# Mutating a nanobody against NblA

The target is NblA, a phycobilisome degradation protein from Oscillatoriales: MEIQGDRLSTEQLVERILLSGEVSRIDREQLKLALLNDSITEKELVLIEQVLDRVRKGLLNIVDKNSI

The starting binder is a nanobody of 126 residues: QVQLVESGGGLVQAGGSLRLSCAASGNIFGLSIVGWYRQTPGSQRELVATILFAEVLPAGNTNYVDSVKGRFTISGDNAKNTVYLQMSSLKPEDTAVYYCNLKRYNRERNSRDIYWGQGTQVTVSS

Computed backbone of the complex, before any changes:
Amino acid sequence: MEIQGDRLSTEQLVERILLSGEVSRIDREQLKLALLNDSITEKELVLIEQVLDRVRKGLLNIVDKNSI
Amino acid sequence: QVQLVESGGGLVQAGGSLRLSCAASGNIFGLSIVGWYRQTPGSQRELVATILFAEVLPAGNTNYVDSVKGRFTISGDNAKNTVYLQMSSLKPEDTAVYYCNLKRYNRERNSRDIYWGQGTQVTVSS
Repeated sequence: MEIQGDRLSTEQLVERILLSGEVSRIDREQLKLALLNDSITEKELVLIEQVLDRVRKGLLNIVDKNSI
Repeated sequence: QVQLVESGGGLVQAGGSLRLSCAASGNIFGLSIVGWYRQTPGSQRELVATILFAEVLPAGNTNYVDSVKGRFTISGDNAKNTVYLQMSSLKPEDTAVYYCNLKRYNRERNSRDIYWGQGTQVTVSS
């Protein structure tokens, strides 16, 4: 499920992005790691696609900032 | 279905350069990851570099294994459905068969499709 105990699951990652309204550099790296996981589920793929769809619609911002 | 064809391998002296190409027979854009992997006899296939294509995210979201950072560069050419691995400062330990891998999200089936090329040999002589 999770790769490491300190990292967010895909569900937790998507929830944090949706609550913050932003997709940070770290968030993009974590999305990439989730997509690289050969055991990624269809539910996880749908969640990631929801993030991408909201970015496309201007409802989330892509940012390079990684502090607060 | 998508077919991946690697090219650009060969014999090169240590310190030299090669550029590998992975040409895809179909659209590789949308939500997908293209990766270069390498394998020596008797070892597991290892990841070398990846590039994430996610239509609304910045292109070129790349990652590298530590042993190749600063020497290898992965890039894509959307118009040609092709991904490249520029390899510089090659070392004998880079000798391996290099494989292209595509992981692409299939919206119709709500699934991820995985494709592998047949590989291209890279040999770095001392």

The site is mostly helical. The target offers nonpolar side chains, including Leu35, Leu36, Leu45, Leu52 and Val55, among charged ones such as Lys32, Glu42, Glu49 and Arg56, while a loop carries Asp38 and Ile40.

All structures and binding effects here are computed, not measured. Numbering is sequential along each chain and follows no antibody scheme. Every mutation is in the binder, and each design is compared with the template, the best design so far.

## Histidine in place of Arg112

If histidine in place of Arg112 were adopted, would it be worth keeping?

Prediction: No, modelled binding declines sharply. In CDR3, Arg112 forms a salt bridge with target Asp38 and hydrogen bonds to the target backbone at Leu35, Asn37 and Asp38. Histidine, shorter and mostly neutral, probably cannot reproduce that network, though this design has no reliable pose to inspect.

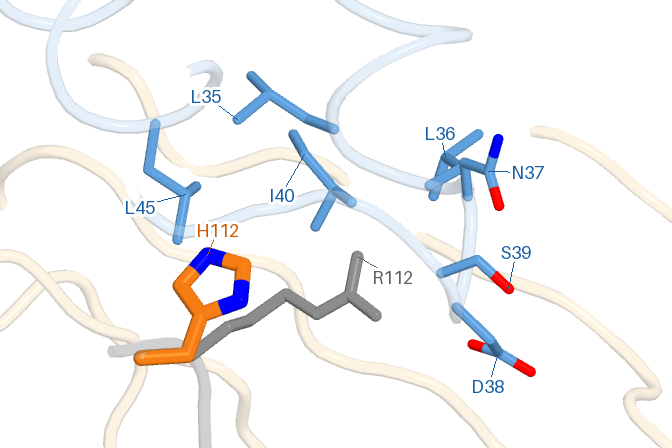
Histidine (new, orange) in place of Arg112 (old, gray), beside target residues Leu35 to Ile40 and Leu45 (blue). In every panel, a dashed line is a polar contact in that particular model; the discussion ignores those that don't recur across predictions.

## Glutamate in place of Thr50, isoleucine in place of Arg112

Do these two mutations make the binder–target association less stable?

Prediction: Yes, association is expected to be far less stable. In CDR2, Thr50 hydrogen bonds to target Lys32 and rests against Leu36, while binder Arg112 holds the target loop. The design cannot be placed with confidence, and this result alone does not separate the two mutations.

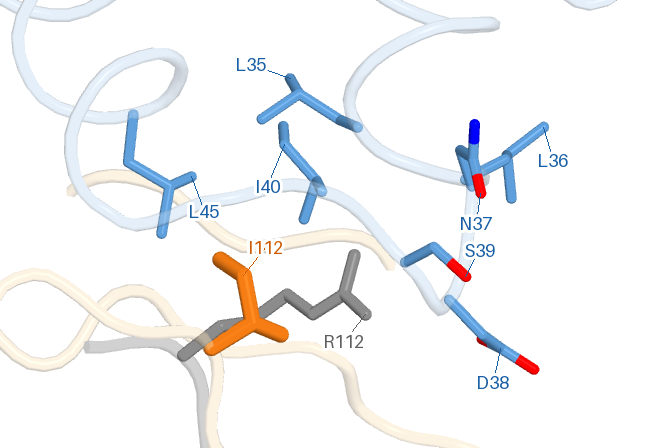
Isoleucine in place of Arg112, laid onto the template's pose near target Leu35 to Ile40.

## Histidine in place of Val56

How does predicted affinity change with histidine in place of Val56?

Prediction: Predicted affinity falls. In CDR2, Val56 nestles against target Leu52, Val55 and Arg56. A polar ring may suit this largely nonpolar patch poorly, but no dependable pose emerges to confirm that.

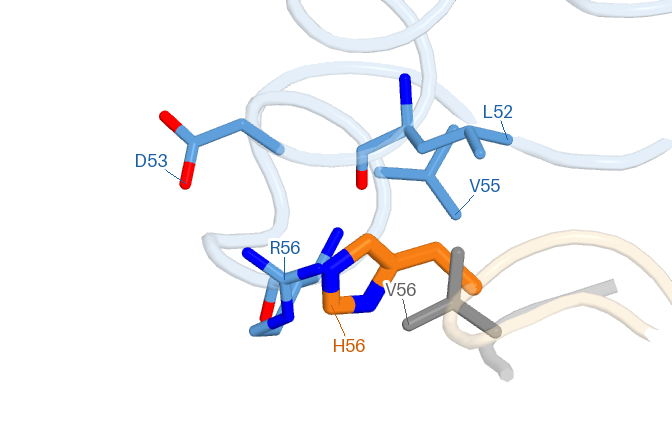
Histidine in place of Val56, laid onto the template's pose near target Leu52, Val55 and Arg56.

## Tryptophan in place of Val56

Assuming this design were built, would it beat the template at binding?

Prediction: Probably not; it is expected to fall far short. Again the pose is uncertain. Tryptophan is largely nonpolar, so the likelier trouble is its bulk in the space valine occupies.

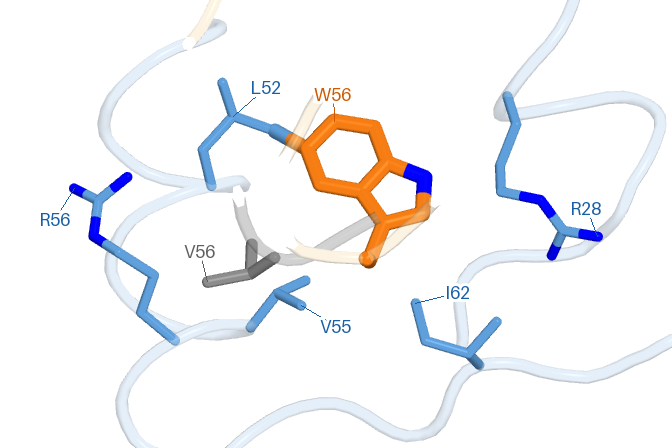
Tryptophan in place of Val56, with target Arg28, Leu52, Val55, Arg56 and Ile62.

## Isoleucine in place of Arg112

If isoleucine in place of Arg112 were adopted alone, would it be worth keeping?

Prediction: Yes, computed binding improves, and this design becomes the template. Arginine's grip on the target loop gives way to packing against target Glu42, Leu45 and Val46, plus a backbone hydrogen bond to Glu42. The binder shifts, bringing its framework residues Tyr37 and Leu47 to target Asp38 while CDR2 loses contact with target Ile62.

A nonpolar side chain here apparently favors a different seating. The result also implicates Glu50 in the earlier pair's decline, perhaps because it puts a charge against target Leu36.

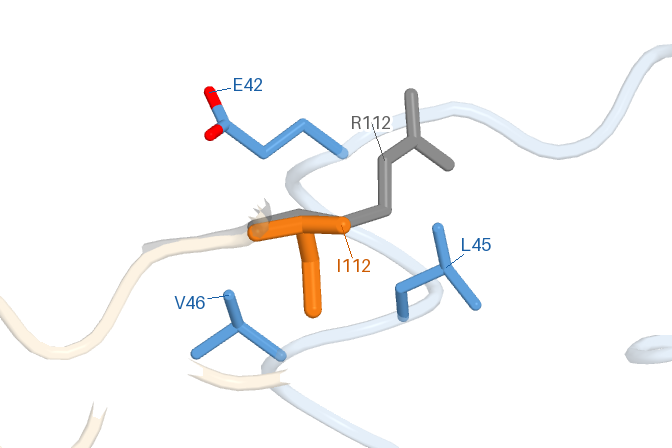
Isoleucine in place of Arg112, with the old binder laid onto the new pose near target Glu42, Leu45 and Val46.

## Aspartate in place of Glu55, leucine in place of Val56

Do these CDR2 mutations make the association less stable?

Prediction: No, modelled stability is about the same, and the template stays. Leucine keeps valine's contacts with target Leu52 and Val55. Asp55 forms a salt bridge to target Arg56, where Glu55 has no steady partner. Binder Arg107 pairs with target Glu49 but also nears the positive Arg56, so gains and costs may cancel.

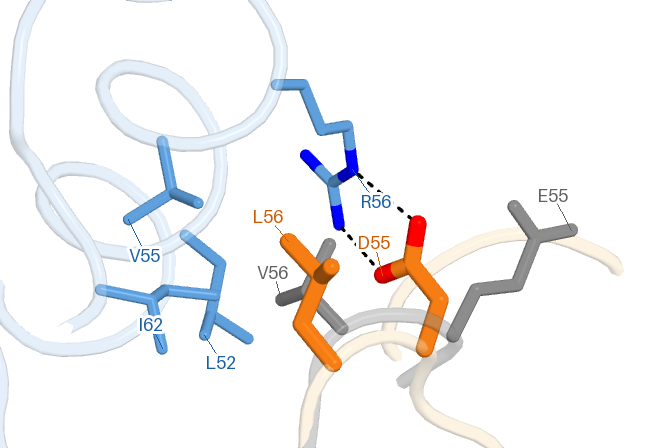
Aspartate in place of Glu55 and leucine in place of Val56, with target Leu52, Val55 and Arg56.

## Isoleucine in place of Pro58

What happens to predicted affinity with isoleucine in place of Pro58?

Prediction: Predicted affinity falls. This CDR2 proline lies against target Arg28 and Glu29, whereas isoleucine meets Lys32. Despite new contacts elsewhere, binder Ala59 and Gly60 lose their backbone hydrogen bonds to target Lys32, suggesting that proline's rigid ring shapes the loop for them.

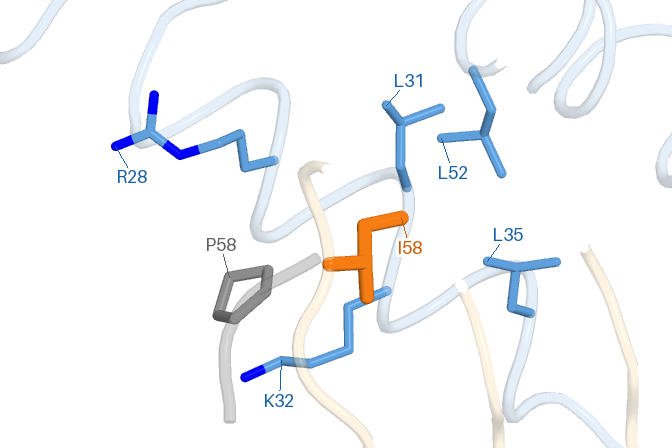
Isoleucine in place of Pro58, with the old binder laid onto the new pose near target Arg28, Leu31 and Lys32.

## Lysine in place of Tyr105

Would a design with lysine in place of Tyr105 outbind the template?

Prediction: Probably not; it is expected to fall short. Either side chain reaches from CDR3 to target Glu49, but lysine gains no salt bridge there, and binder Pro58 loses touch with target Glu29. A nearby opposite charge does not guarantee a useful pairing.

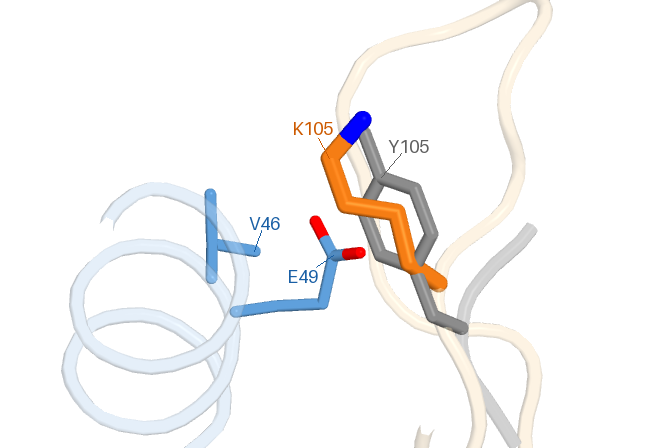
Lysine in place of Tyr105, with target Val46 and Glu49.

## Isoleucine in place of Leu31

Would isoleucine in place of the binder's Leu31 be worth keeping?

Prediction: No, computed binding declines. In CDR1, leucine touches target Leu35 and Glu49. Isoleucine keeps both, adds target Ile48 and Leu52, and makes a backbone hydrogen bond to Glu49. These richer contacts do not explain the decline.

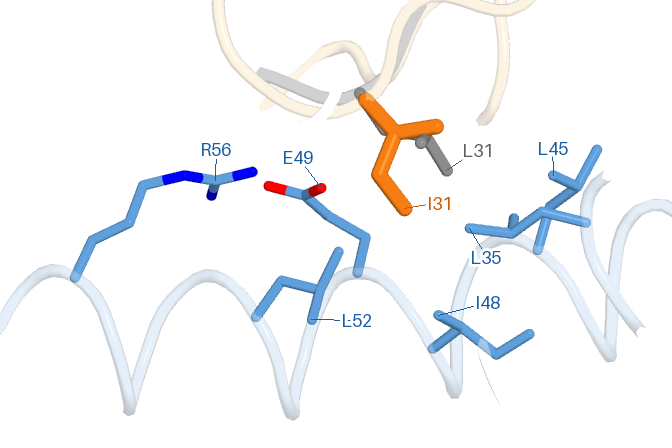
Isoleucine in place of binder Leu31, with target Leu35, Ile48, Glu49 and Leu52.

## Serine in place of Gly30, proline in place of Asn110

Does this pair of mutations destabilize the association?

Prediction: Yes, modelled association becomes much less stable. Gly30 in CDR1 has no steady target contact, and Asn110 in CDR3 only grazes target Val46. No trustworthy pose results. Both mutations restrict backbone freedom, so either might distort its loop.

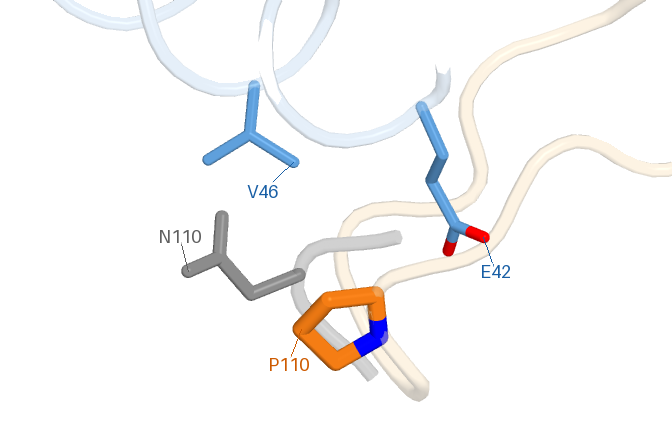
Proline in place of Asn110, with target Glu42 and Val46.

## Methionine in place of Ile112

How does predicted affinity respond to methionine in place of Ile112?

Prediction: Predicted affinity rises greatly, and this design becomes the template. Methionine keeps the backbone hydrogen bond to target Glu42 and the packing against Glu42 and Leu45, but leaves Val46. Binder Leu31 and Tyr105 now also reach target Leu45, and binder Tyr37 settles against target Asp38. The flexible, unbranched side chain may let its neighbors close around Leu45.

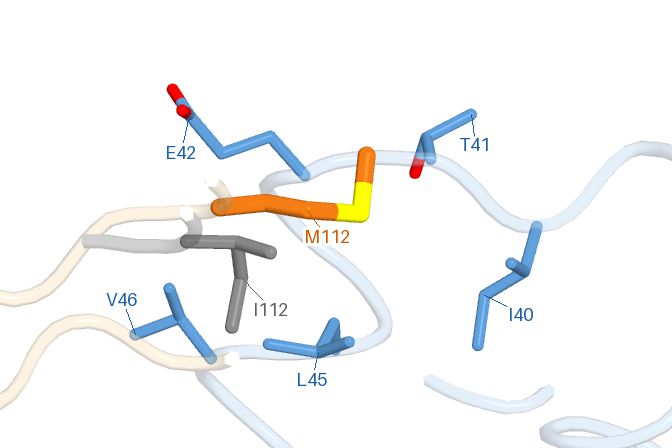
Methionine in place of Ile112, with target Ile40, Glu42, Leu45 and Val46.

## Threonine in place of Arg109

Assuming this design were built, would it bind better than the template?

Prediction: Probably not; it is expected to fall far short. Arg109 in CDR3 has no steady target contact, and threonine merely brushes target Glu42. Binder Glu55 gains a salt bridge, but binder Leu31 loses target Leu45 and Glu49, and binder Tyr37 loses its hydrogen bond to target Asp38. Arginine may help indirectly, through loop shape or attraction to this acidic region.

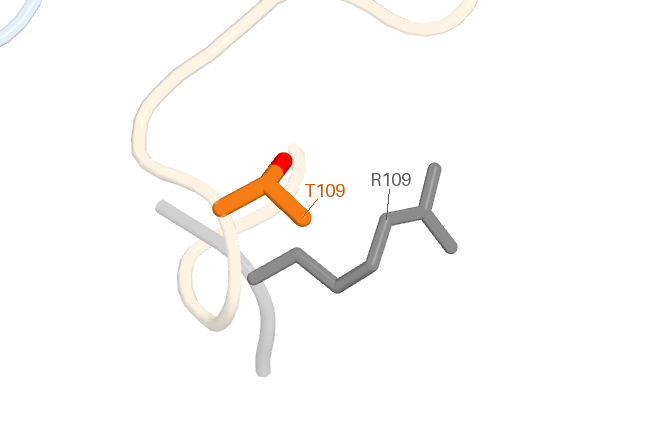
Threonine in place of Arg109, with the old binder laid onto the new pose and no target residue near enough to draw.

## Methionine in place of Tyr105, leucine in place of Asn110

If these CDR3 mutations were adopted, would they be worth keeping?

Prediction: No, computed binding declines steeply. Met105 keeps tyrosine's contact with target Leu45 but loses Glu49, while Leu110 presses against target Glu42 and Val46. The binder shifts, gaining contacts with target Lys32 and Leu36 but losing the same binder Leu31 and Tyr37 contacts as the previous design. Neither mutation can be singled out.

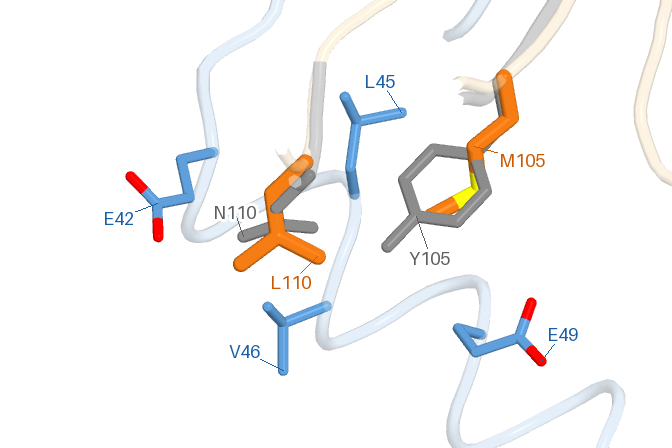
Methionine in place of Tyr105 and leucine in place of Asn110, with the old binder laid onto the new pose near target Glu42, Leu45, Val46 and Glu49.

## Isoleucine in place of Val56

Does isoleucine in place of Val56 make the association less stable?

Prediction: Yes, modelled stability drops sharply. Isoleucine keeps target Leu52 and Val55 but trades Arg56 for Ile62. Although binder Glu55 gains a salt bridge, binder Leu57 loses target Leu52, and binder Ala59 loses its backbone hydrogen bond to target Lys32. One extra carbon on a side chain branched near the backbone may be enough to displace CDR2.

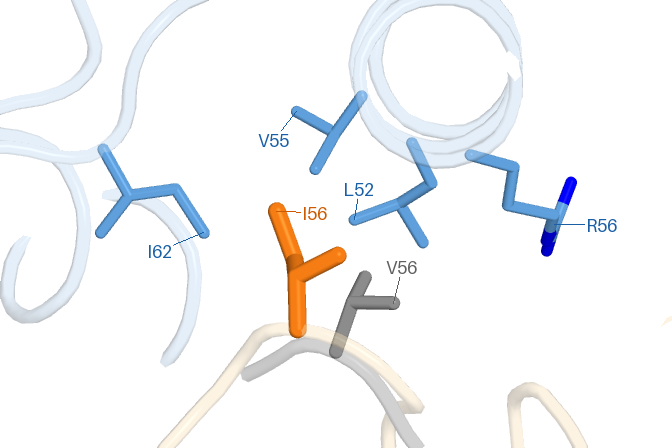
Isoleucine in place of Val56, with target Leu52, Val55, Arg56 and Ile62.

## Tyrosine in place of Leu52, proline in place of Tyr105

What change in predicted affinity follows from these two binder mutations?

Prediction: Predicted affinity rises, and both enter the template. In CDR2, Tyr52 retains leucine's contacts with target Lys32, Leu35 and Leu36; in CDR3, Pro105 retains target Leu45 and Glu49. Elsewhere, binder Leu31, Ile33 and Leu57 gain target Ile48, Ile40 and Leu31 respectively, while binder Val56 leaves target Arg56. Broader nonpolar packing may explain the gain, which belongs to the pair.

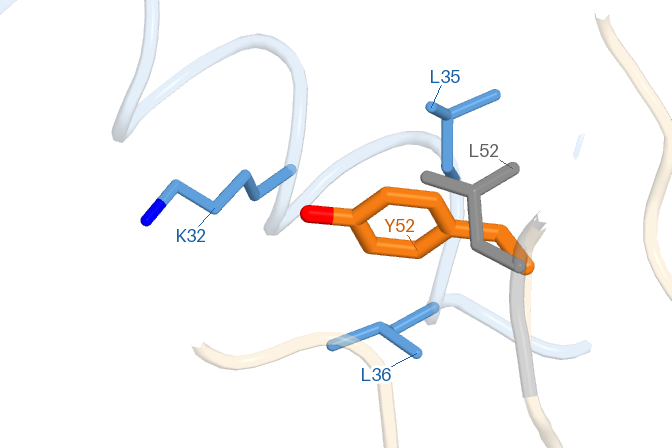
Tyrosine in place of binder Leu52, with target Lys32, Leu35 and Leu36.

## Arginine in place of Lys103

Would a design with arginine in place of Lys103 beat the template at binding?

Prediction: Probably not; they are expected to be about even, so the template stays. In CDR3, lysine only skims target Ile40 and Leu45. Arginine forms a salt bridge with target Asp38 and a hydrogen bond to its backbone, but the cost of stripping water from these charges may offset the benefit.

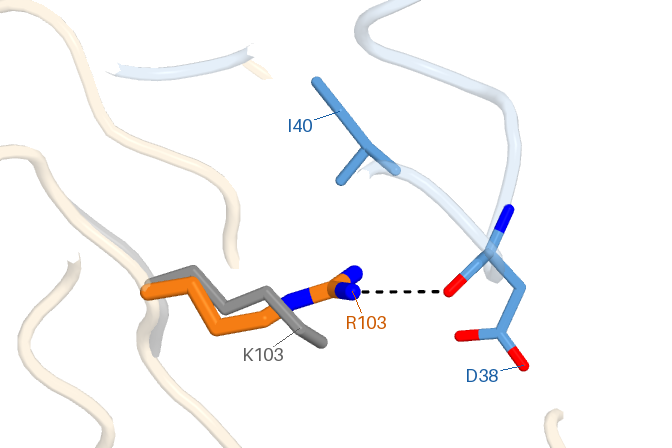
Arginine in place of Lys103, with target Asp38 and Ile40.

## What does this target want from a binder?

The best design carries Tyr52, Pro105 and Met112 and is predicted to bind far better than the start, with a confidently modelled interface: QVQLVESGGGLVQAGGSLRLSCAASGNIFGLSIVGWYRQTPGSQRELVATIYFAEVLPAGNTNYVDSVKGRFTISGDNAKNTVYLQMSSLKPEDTAVYYCNLKRPNRERNSMDIYWGQGTQVTVSS

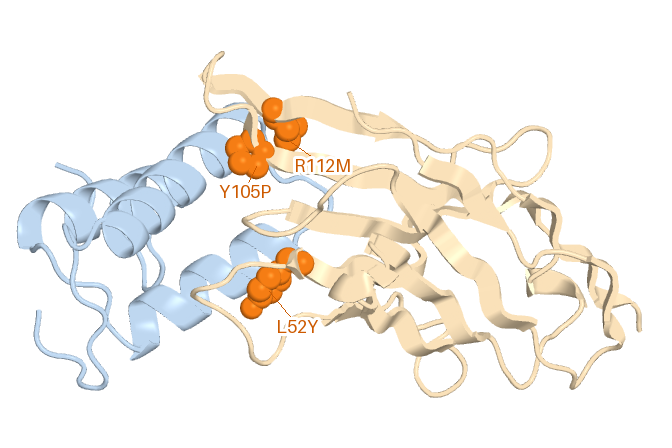
The final complex, with the target pale blue, the binder pale orange and the side chains that differ from the start as orange spheres.

The predictions favor a nonpolar core with polar anchors. Binder Leu31 spans target Leu35, Leu45, Ile48 and Leu52, while binder Ile33, Thr50 and Tyr52 together cover target Leu35 and Leu36. Binder position 112 does best with flexible, nonpolar methionine against target Leu45, and position 56 suits compact valine, though leucine is tolerated alongside Asp55. Tyr52 and Pro105 are favored as a pair.

Around that core, binder Tyr37 hydrogen bonds to target Asp38, and the binder's Ala59 backbone to target Lys32. Salt bridges join binder Glu55 to target Arg56, and binder Arg107 to target Glu49 and Asp53.

In the binder, the predictions disfavor glutamate at 50, histidine at 112, lysine at 105, isoleucine at 31, and histidine, tryptophan or isoleucine at 56. They favor retaining Pro58 and Arg109, and suggest caution at Gly30 and Asn110, which change only in pairs. Extra contacts alone do not ensure better predicted binding, and a residue with no steady target contact can still matter.